User: The target is an acyl carrier protein from Paenibacillus.

Target sequence: MQISRLEQLQQLMVDKLKLQDVPELSPTMHLHDDLGIDSVMLLQLIVHIEEDLSLIVPEDELDPSIFVTVQSLIEFMNTLEPRTVHVSNS

Starting nanobody, numbered sequentially: QVQLVESGGGLVQAGGSLRLSCAASGITLSYYANAWYRQDPGKQRALVARISRKGELTYDDSVKGRFTISRDNAKNTVHLQMNSLKPEDTAVYYCNANARIVGLNYWGQGTQVTVSS

Backbone model:
Amino acid sequence: MQISRLEQLQQLMVDKLKLQDVPELSPTMHLHDDLGIDSVMLLQLIVHIEEDLSLIVPEDELDPSIFVTVQSLIEFMNTLEPRTVHVSNS
Amino acid sequence: QVQLVESGGGLVQAGGSLRLSCAASGITLSYYANAWYRQDPGKQRALVARISRKGELTYDDSVKGRFTISRDNAKNTVHLQMNSLKPEDTAVYYCNANARIVGLNYWGQGTQVTVSS
Repeated sequence: MQISRLEQLQQLMVDKLKLQDVPELSPTMHLHDDLGIDSVMLLQLIVHIEEDLSLIVPEDELDPSIFVTVQSLIEFMNTLEPRTVHVSNS
Repeated sequence: QVQLVESGGGLVQAGGSLRLSCAASGITLSYYANAWYRQDPGKQRALVARISRKGELTYDDSVKGRFTISRDNAKNTVHLQMNSLKPEDTAVYYCNANARIVGLNYWGQGTQVTVSS
């Protein structure tokens, strides 16, 4: 299935967060101020990005600016490695 | 409102066992790194055992092979099984839940473990 990161993110917010009336997302929306996503909800969203989209999210050393807007989060998601493991030393 | 509550501490003879439990409310523990720390009088808290969000285990060298950290997602608890206890294991043990990715860090109030010789 080939859907955009924006559509994937919207679906995760609808399905996994207890937010009422998640709007159609736009890149400029602020996660906290426009969507009401606090740190606990952000953690839930990150966990489901890993589990449901099969992406590897680092546990440490993330720049807080990643979590400001929908666009910054999508850009971060686009940097993540898939969970499919390749056994390679080179 | 987030709360971590430790239980299972107490007095035990050397060679004995204890099972510490940490029950969480207000958060889902499996979304965090969970850890047990110990504190000796006059010292800073020291890591005893940690289970990362992804399931990686870390143990202090002094407890390897004797202590086991585990997480029960259905009960939203984390445990420390303490076997072959020694007097030097005597300390206050603290439950910790940490998610550095979003700047969250929670502590319990601690449970005393005392191992008599």

All structures and binding effects here are inferred by computation rather than observed.

In the first round, what does R53V+R100V do to the nanobody?

Expert: Predicted affinity is far lower, and no reliable bound structure emerges. R53 in CDR2 forms a salt bridge with the target's E50, while R100 in CDR3 grazes the target's E59 and D60. Removing positive charge beside this acidic patch is a plausible cause, though the changes cannot be separated. The starting design remains the current lead.

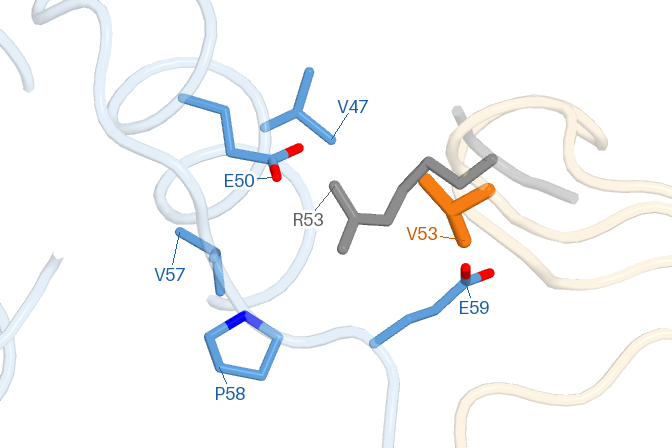
R53V beside the target's E50 and E59, with the old side chain gray, the new one orange and target residues blue. Dashes in these pictures mark polar contacts in a single prediction; a bond that most other predictions lack is treated as absent in the text.

User: What about V102I, in CDR3?

Expert: It gives higher predicted affinity and becomes the current lead. Valine rests against the target's L42 and L43; isoleucine keeps both and reaches F67, its extra carbon probably filling this hydrophobic patch better. The neighboring binder residue I101 also gains packing on the target's L43 and E59 and a backbone hydrogen bond with L62, although binder L104 leaves the target's V40.

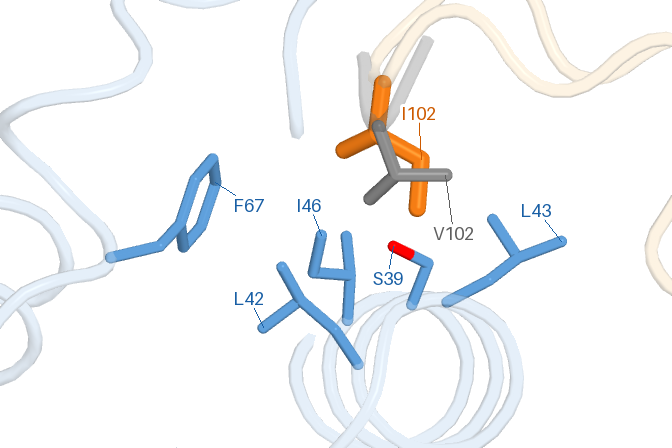
V102I with the target's L42, L43 and F67.

User: How does R100P+I101P+I102V compare with that?

Expert: Predicted affinity is lower, so the current lead stays. R100 trades the salt bridge it now has with the target's D60 for proline contact with E61. P101 loses the target's L43 and I46 and the hydrogen bond to L62, perhaps because proline has no backbone NH. V102 gives up the target's F67, so any of these losses could contribute.

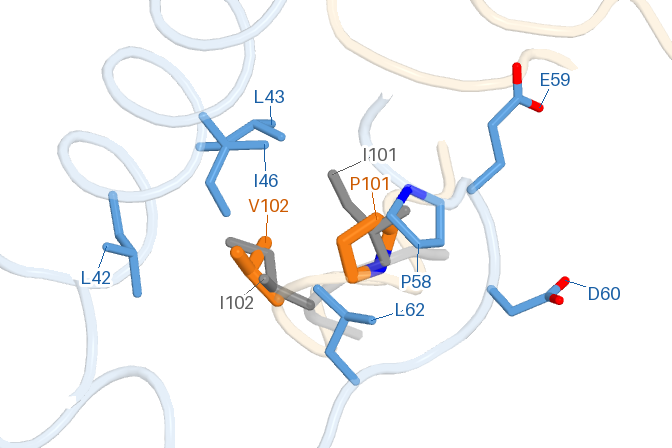
I101P and I102V with the target's L43, I46 and L62.

User: And R53Y+I101L+I102V?

Expert: This variant has much lower predicted affinity, with no dependable binding position, and is dropped. Tyrosine cannot reproduce R53's salt bridge to the target's E50, and the CDR3 changes reshape side chains that cover the target's L42, L43, I46 and F67. Which matters most is unresolved.

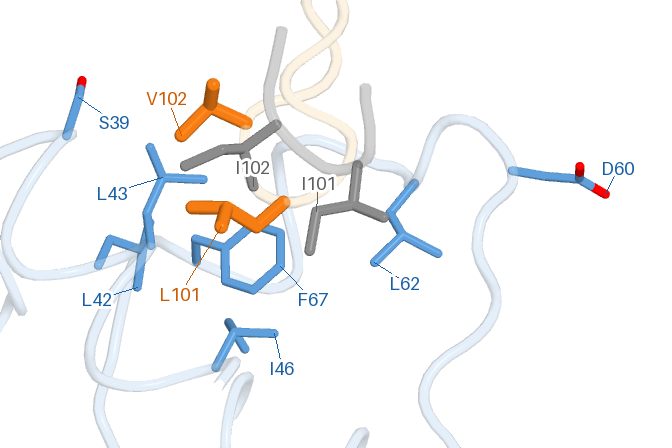
I101L and I102V with the target's L42, L43, I46 and F67.

User: What happens with K54F+I102V+Y106F?

Expert: Predicted affinity is about the same, leaving the current lead in place. In CDR2, position 54 swaps a salt bridge with the target's E50 for packing on E59. V102 loses the target's F67, while F106 in CDR3 settles against the target's V40, which tyrosine only brushes. The new packing may offset the losses.

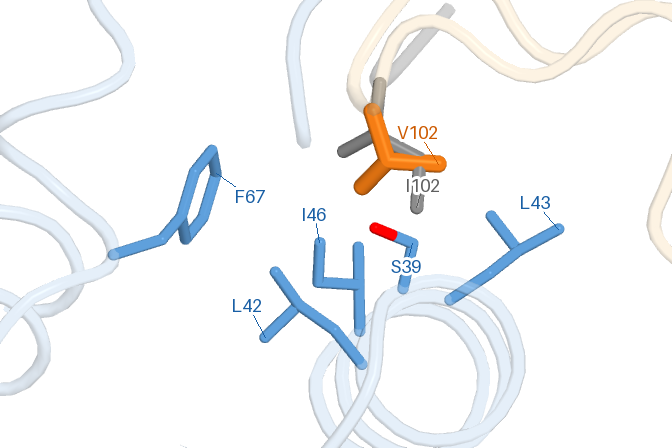
I102V with the target's L42, L43 and F67.

User: How about T28Y+I102V?

Expert: The pair lowers predicted affinity and is not kept. T28 in CDR1 skims the target's Q44, but the larger tyrosine finds no stable partner, and V102 again misses the target's F67. Other binder contacts disappear too: I27 with the target's V40, and the hydrogen bonds from Y31 to the target's H48 and from I101 to its L62.

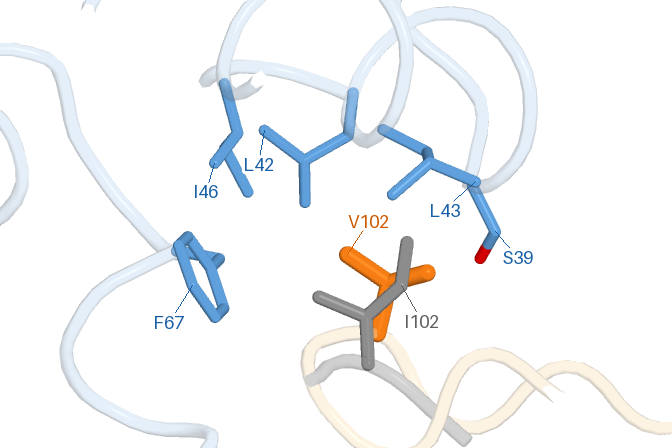
I102V near the target's L42, I46 and F67.

User: What does Y31R do?

Expert: Predicted affinity falls sharply, the complex becomes uncertain, and the current lead stands. Y31 in CDR1 lies along a target helix, touching L43, Q44, V47 and H48 and hydrogen bonding to H48. This lone change suggests that a long, positively charged side chain suits that partly hydrophobic surface poorly.

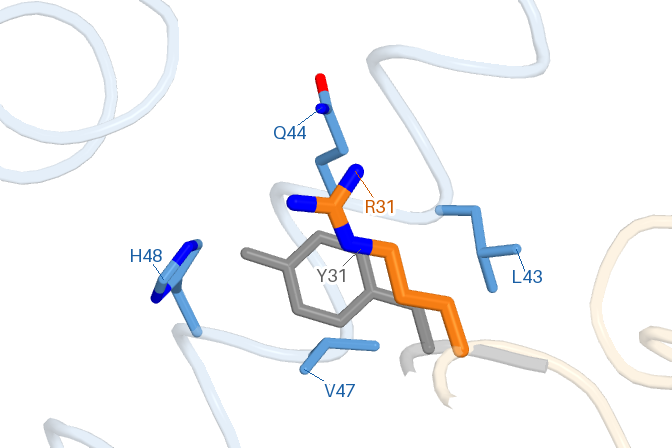
Y31R with the target's L43, Q44, V47 and H48.

User: And G26H+R53S+A99S?

Expert: The prediction is for far lower affinity, without a trustworthy structure, so none is kept. G26 in CDR1 hardly meets the target's V40. Serine at 53 removes the charge that pairs with the target's E50, and serine at 99 in CDR3 adds a polar group where alanine touches the target's L43. Replacing R53 again accompanies a lost binding position, though never in isolation.

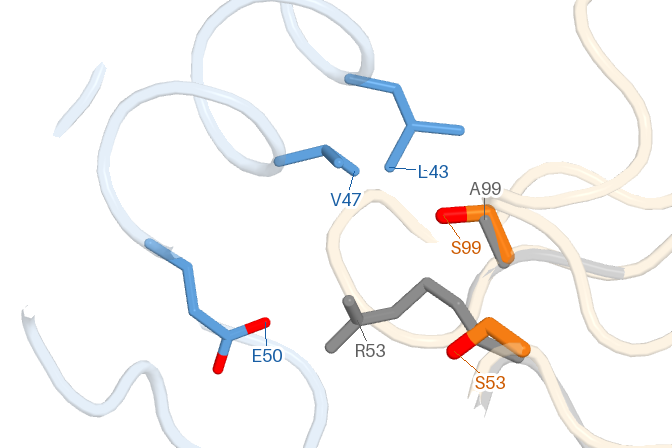
R53S and A99S, laid onto the earlier design's pose, with the target's L43, V47 and E50.

User: What comes of G26L+G103E+Y106L?

Expert: Predicted affinity is much lower, with no clear docking, and the current lead holds. The original contacts explain little: G26 and Y106 only graze the target's V40, and G103 in CDR3 its E61. Glutamate at 103 might repel E61, or replacing glycines might strain the loops.

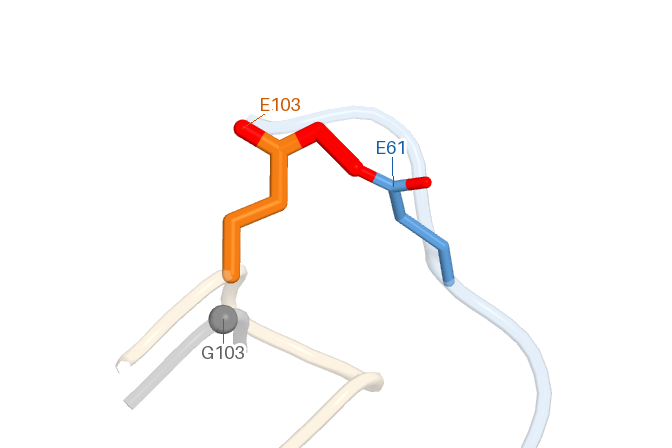
G103E beside the target's E61.

User: How does G26L+I102L+L104T fare?

Expert: It is set aside with far lower predicted affinity and no reliable complex. Besides replacing G26 near the target's V40, it moves the side-chain branch at 102, where isoleucine fits the target's L42, L43 and F67. It also puts a smaller, more polar residue at 104 in CDR3, where leucine covers the target's S39 and L43. Poorer hydrophobic fit is one possible explanation.

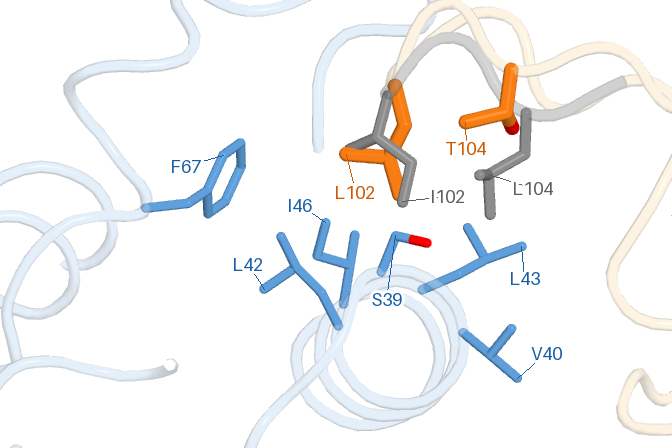
I102L and L104T with the target's S39, L42, L43 and F67.

User: What about I27R?

Expert: Predicted affinity drops steeply, no convincing binding position remains, and the change is discarded. I27 in CDR1 makes a nonpolar contact with the target's V40. Arginine probably disrupts that contact or the loop's shape, so positive charge is not automatically useful against an acidic target.

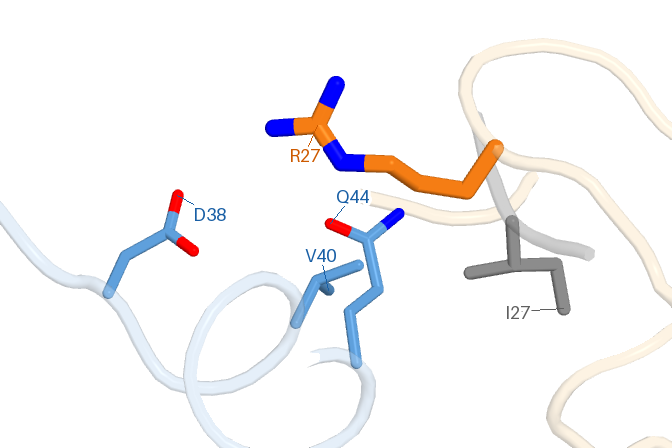
I27R with the target's D38, V40 and Q44.

User: And K54T+R100K+I101F?

Expert: Predicted affinity is far lower, so the current lead is unchanged. T54 loses the salt bridge with the target's E50, and K100 touches the target's E61 instead of pairing with D60. F101 still packs on the target's L43, I46 and L62 but lacks the backbone hydrogen bond, while binder I102 loses the target's L42. The bulky ring may displace the loop, though its effect is not isolated.

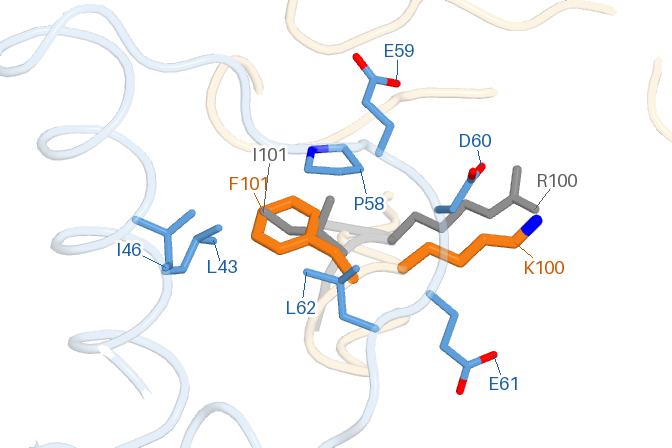
I101F and R100K with the target's I46, D60, E61 and L62.

User: What does Y31D+A99G+I102M give?

Expert: Much lower predicted affinity and an unresolved complex; it is not carried forward. D31 removes the ring lying on the target's helix, G99 removes the methyl group touching the target's L43, and M102 puts a flexible chain where isoleucine meets the target's L42, L43 and F67. Together they may thin the packing around L43 too much, but no single change can be blamed.

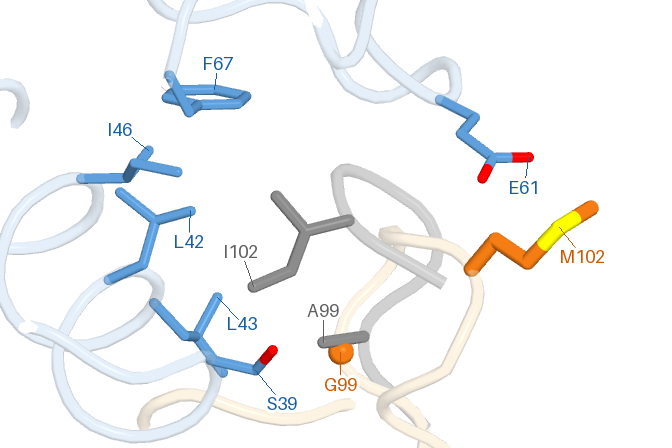
I102M and A99G, laid onto the earlier design's pose, with the target's L42, L43 and F67.

User: How about Y32F+I101L?

Expert: The current lead stays, as predicted affinity is lower. F32 in CDR1 keeps tyrosine's contact with the target's L43. L101 retains the backbone bond to the target's L62 but shifts from L43 and I46 toward V57, and binder L104 also leaves L43. Reduced coverage of that helix may contribute, as may the missing hydroxyl at 32.

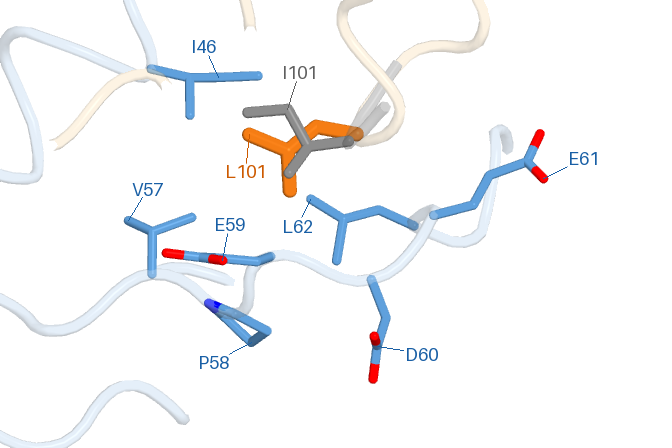
I101L with the target's I46, V57, E59 and L62.

User: What happens with K54P+I101G+Y106L?

Expert: Predicted affinity is far lower, the binding position is undetermined, and the variant is dropped. P54 cannot form lysine's salt bridge with the target's E50, G101 has no side chain to cover the target's L43, I46 and E59, and L106 alters a marginal contact with its V40. Proline and glycine may also disturb both loops.

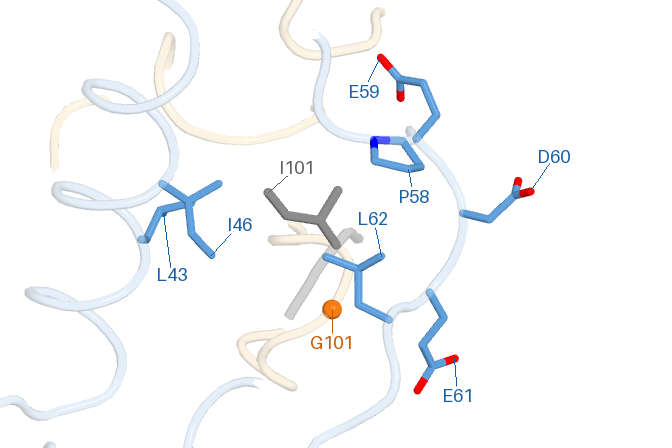
I101G with the target's L43, I46, E59 and L62.

User: And Y31D+T58D+G103S?

Expert: Predicted affinity is higher, making this the current lead. S103 hydrogen bonds to the target's E61, which glycine only brushes. D31 keeps the target's L43 and V47 but loses Q44 and H48, and position 58 in CDR2 has no lasting contact before or after. Binder I101 also loses the target's L43, I46 and E59. The new hydrogen bond may help, but the contacts do not fully explain the gain. Aspartate at 31 is evidently tolerated in this combination.

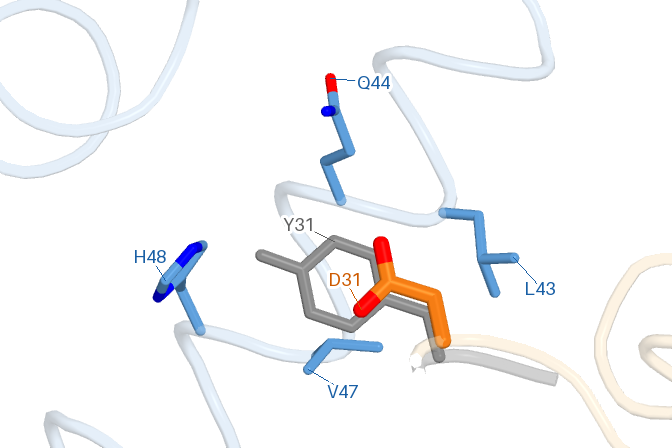
Y31D with the target's L43, Q44, V47 and H48.

User: Against that design, how does I27M+I101L+L104I do?

Expert: Its predicted affinity is much lower, with no credible complex, so it is not kept. In the current lead, I27 meets the target's V40, I101 packs and hydrogen bonds with its L62, and L104 covers its S39 and L43. All the replacements are hydrophobic, suggesting that side-chain shape matters at one or more of these sites.

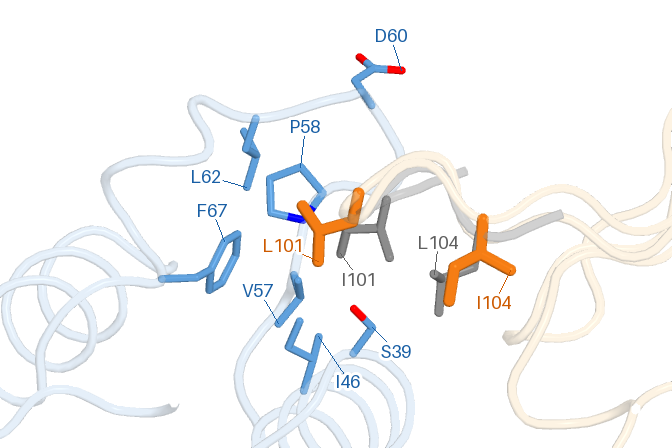
I101L and L104I with the target's S39, I46 and L62.

User: What about K54R+N98E?

Expert: This pair raises predicted affinity and becomes the current lead. K54 by now forms its salt bridge with the target's E59. Arginine bridges both E50 and E59, packs on E59 and hydrogen bonds to the backbone of the target's V57. Its broad guanidinium group plausibly explains the gain, though N98E in CDR3, with no steady target contact either way, could contribute indirectly.

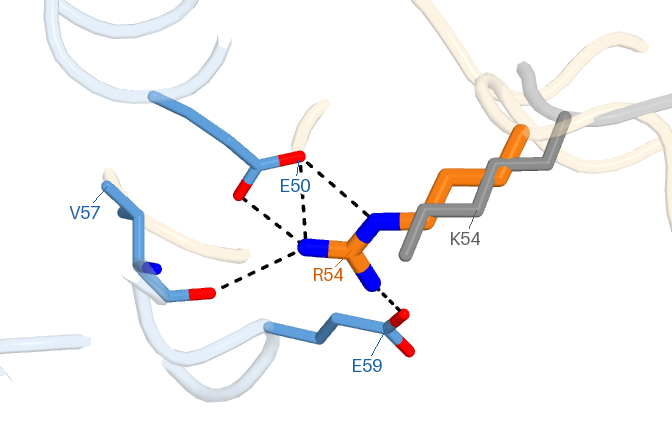
K54R with the target's E50, V57 and E59.

User: Which design is best overall, and what does this target want?

Expert: The best carries Y31D+K54R+T58D+N98E+V102I+G103S, with far higher predicted affinity than the start and a confidently modelled interface.

Its sequence is: QVQLVESGGGLVQAGGSLRLSCAASGITLSDYANAWYRQDPGKQRALVARISRRGELDYDDSVKGRFTISRDNAKNTVHLQMNSLKPEDTAVYYCNAEARIISLNYWGQGTQVTVSS

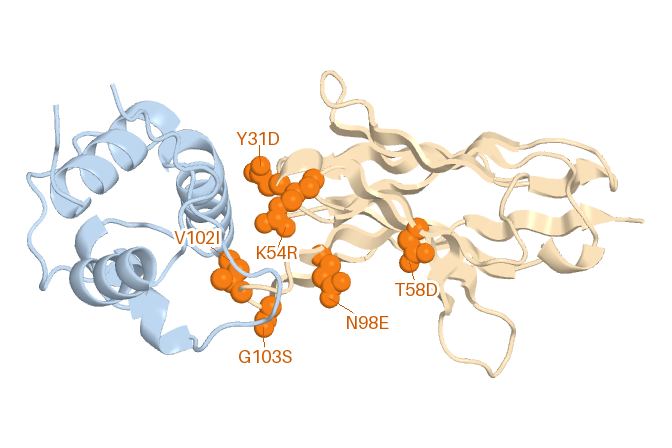
The whole final complex, with the target pale blue, the binder pale orange and side chains that differ from the start as orange spheres.

The predictions favor close nonpolar packing around the target's L43, supplied by binder D31, Y32, A99, I102 and L104. Isoleucine at 102, which reaches the target's F67, is the only gain shown by a lone change. Binder I27 covers the target's V40, and I101 packs on the target's L62 and bonds to its backbone.

Along the acidic edge, they favor arginines at binder positions 53 and 54, pairing with the target's E50, E51 and E59, and a small hydrogen-bonding serine at 103 facing E61.

They disfavor arginine at binder positions 27 and 31. With less certainty, because these changes come in combinations, they also disfavor replacing G26 or R53, placing glutamate at 103, and reshaping A99, I101 or L104, even with similar side chains.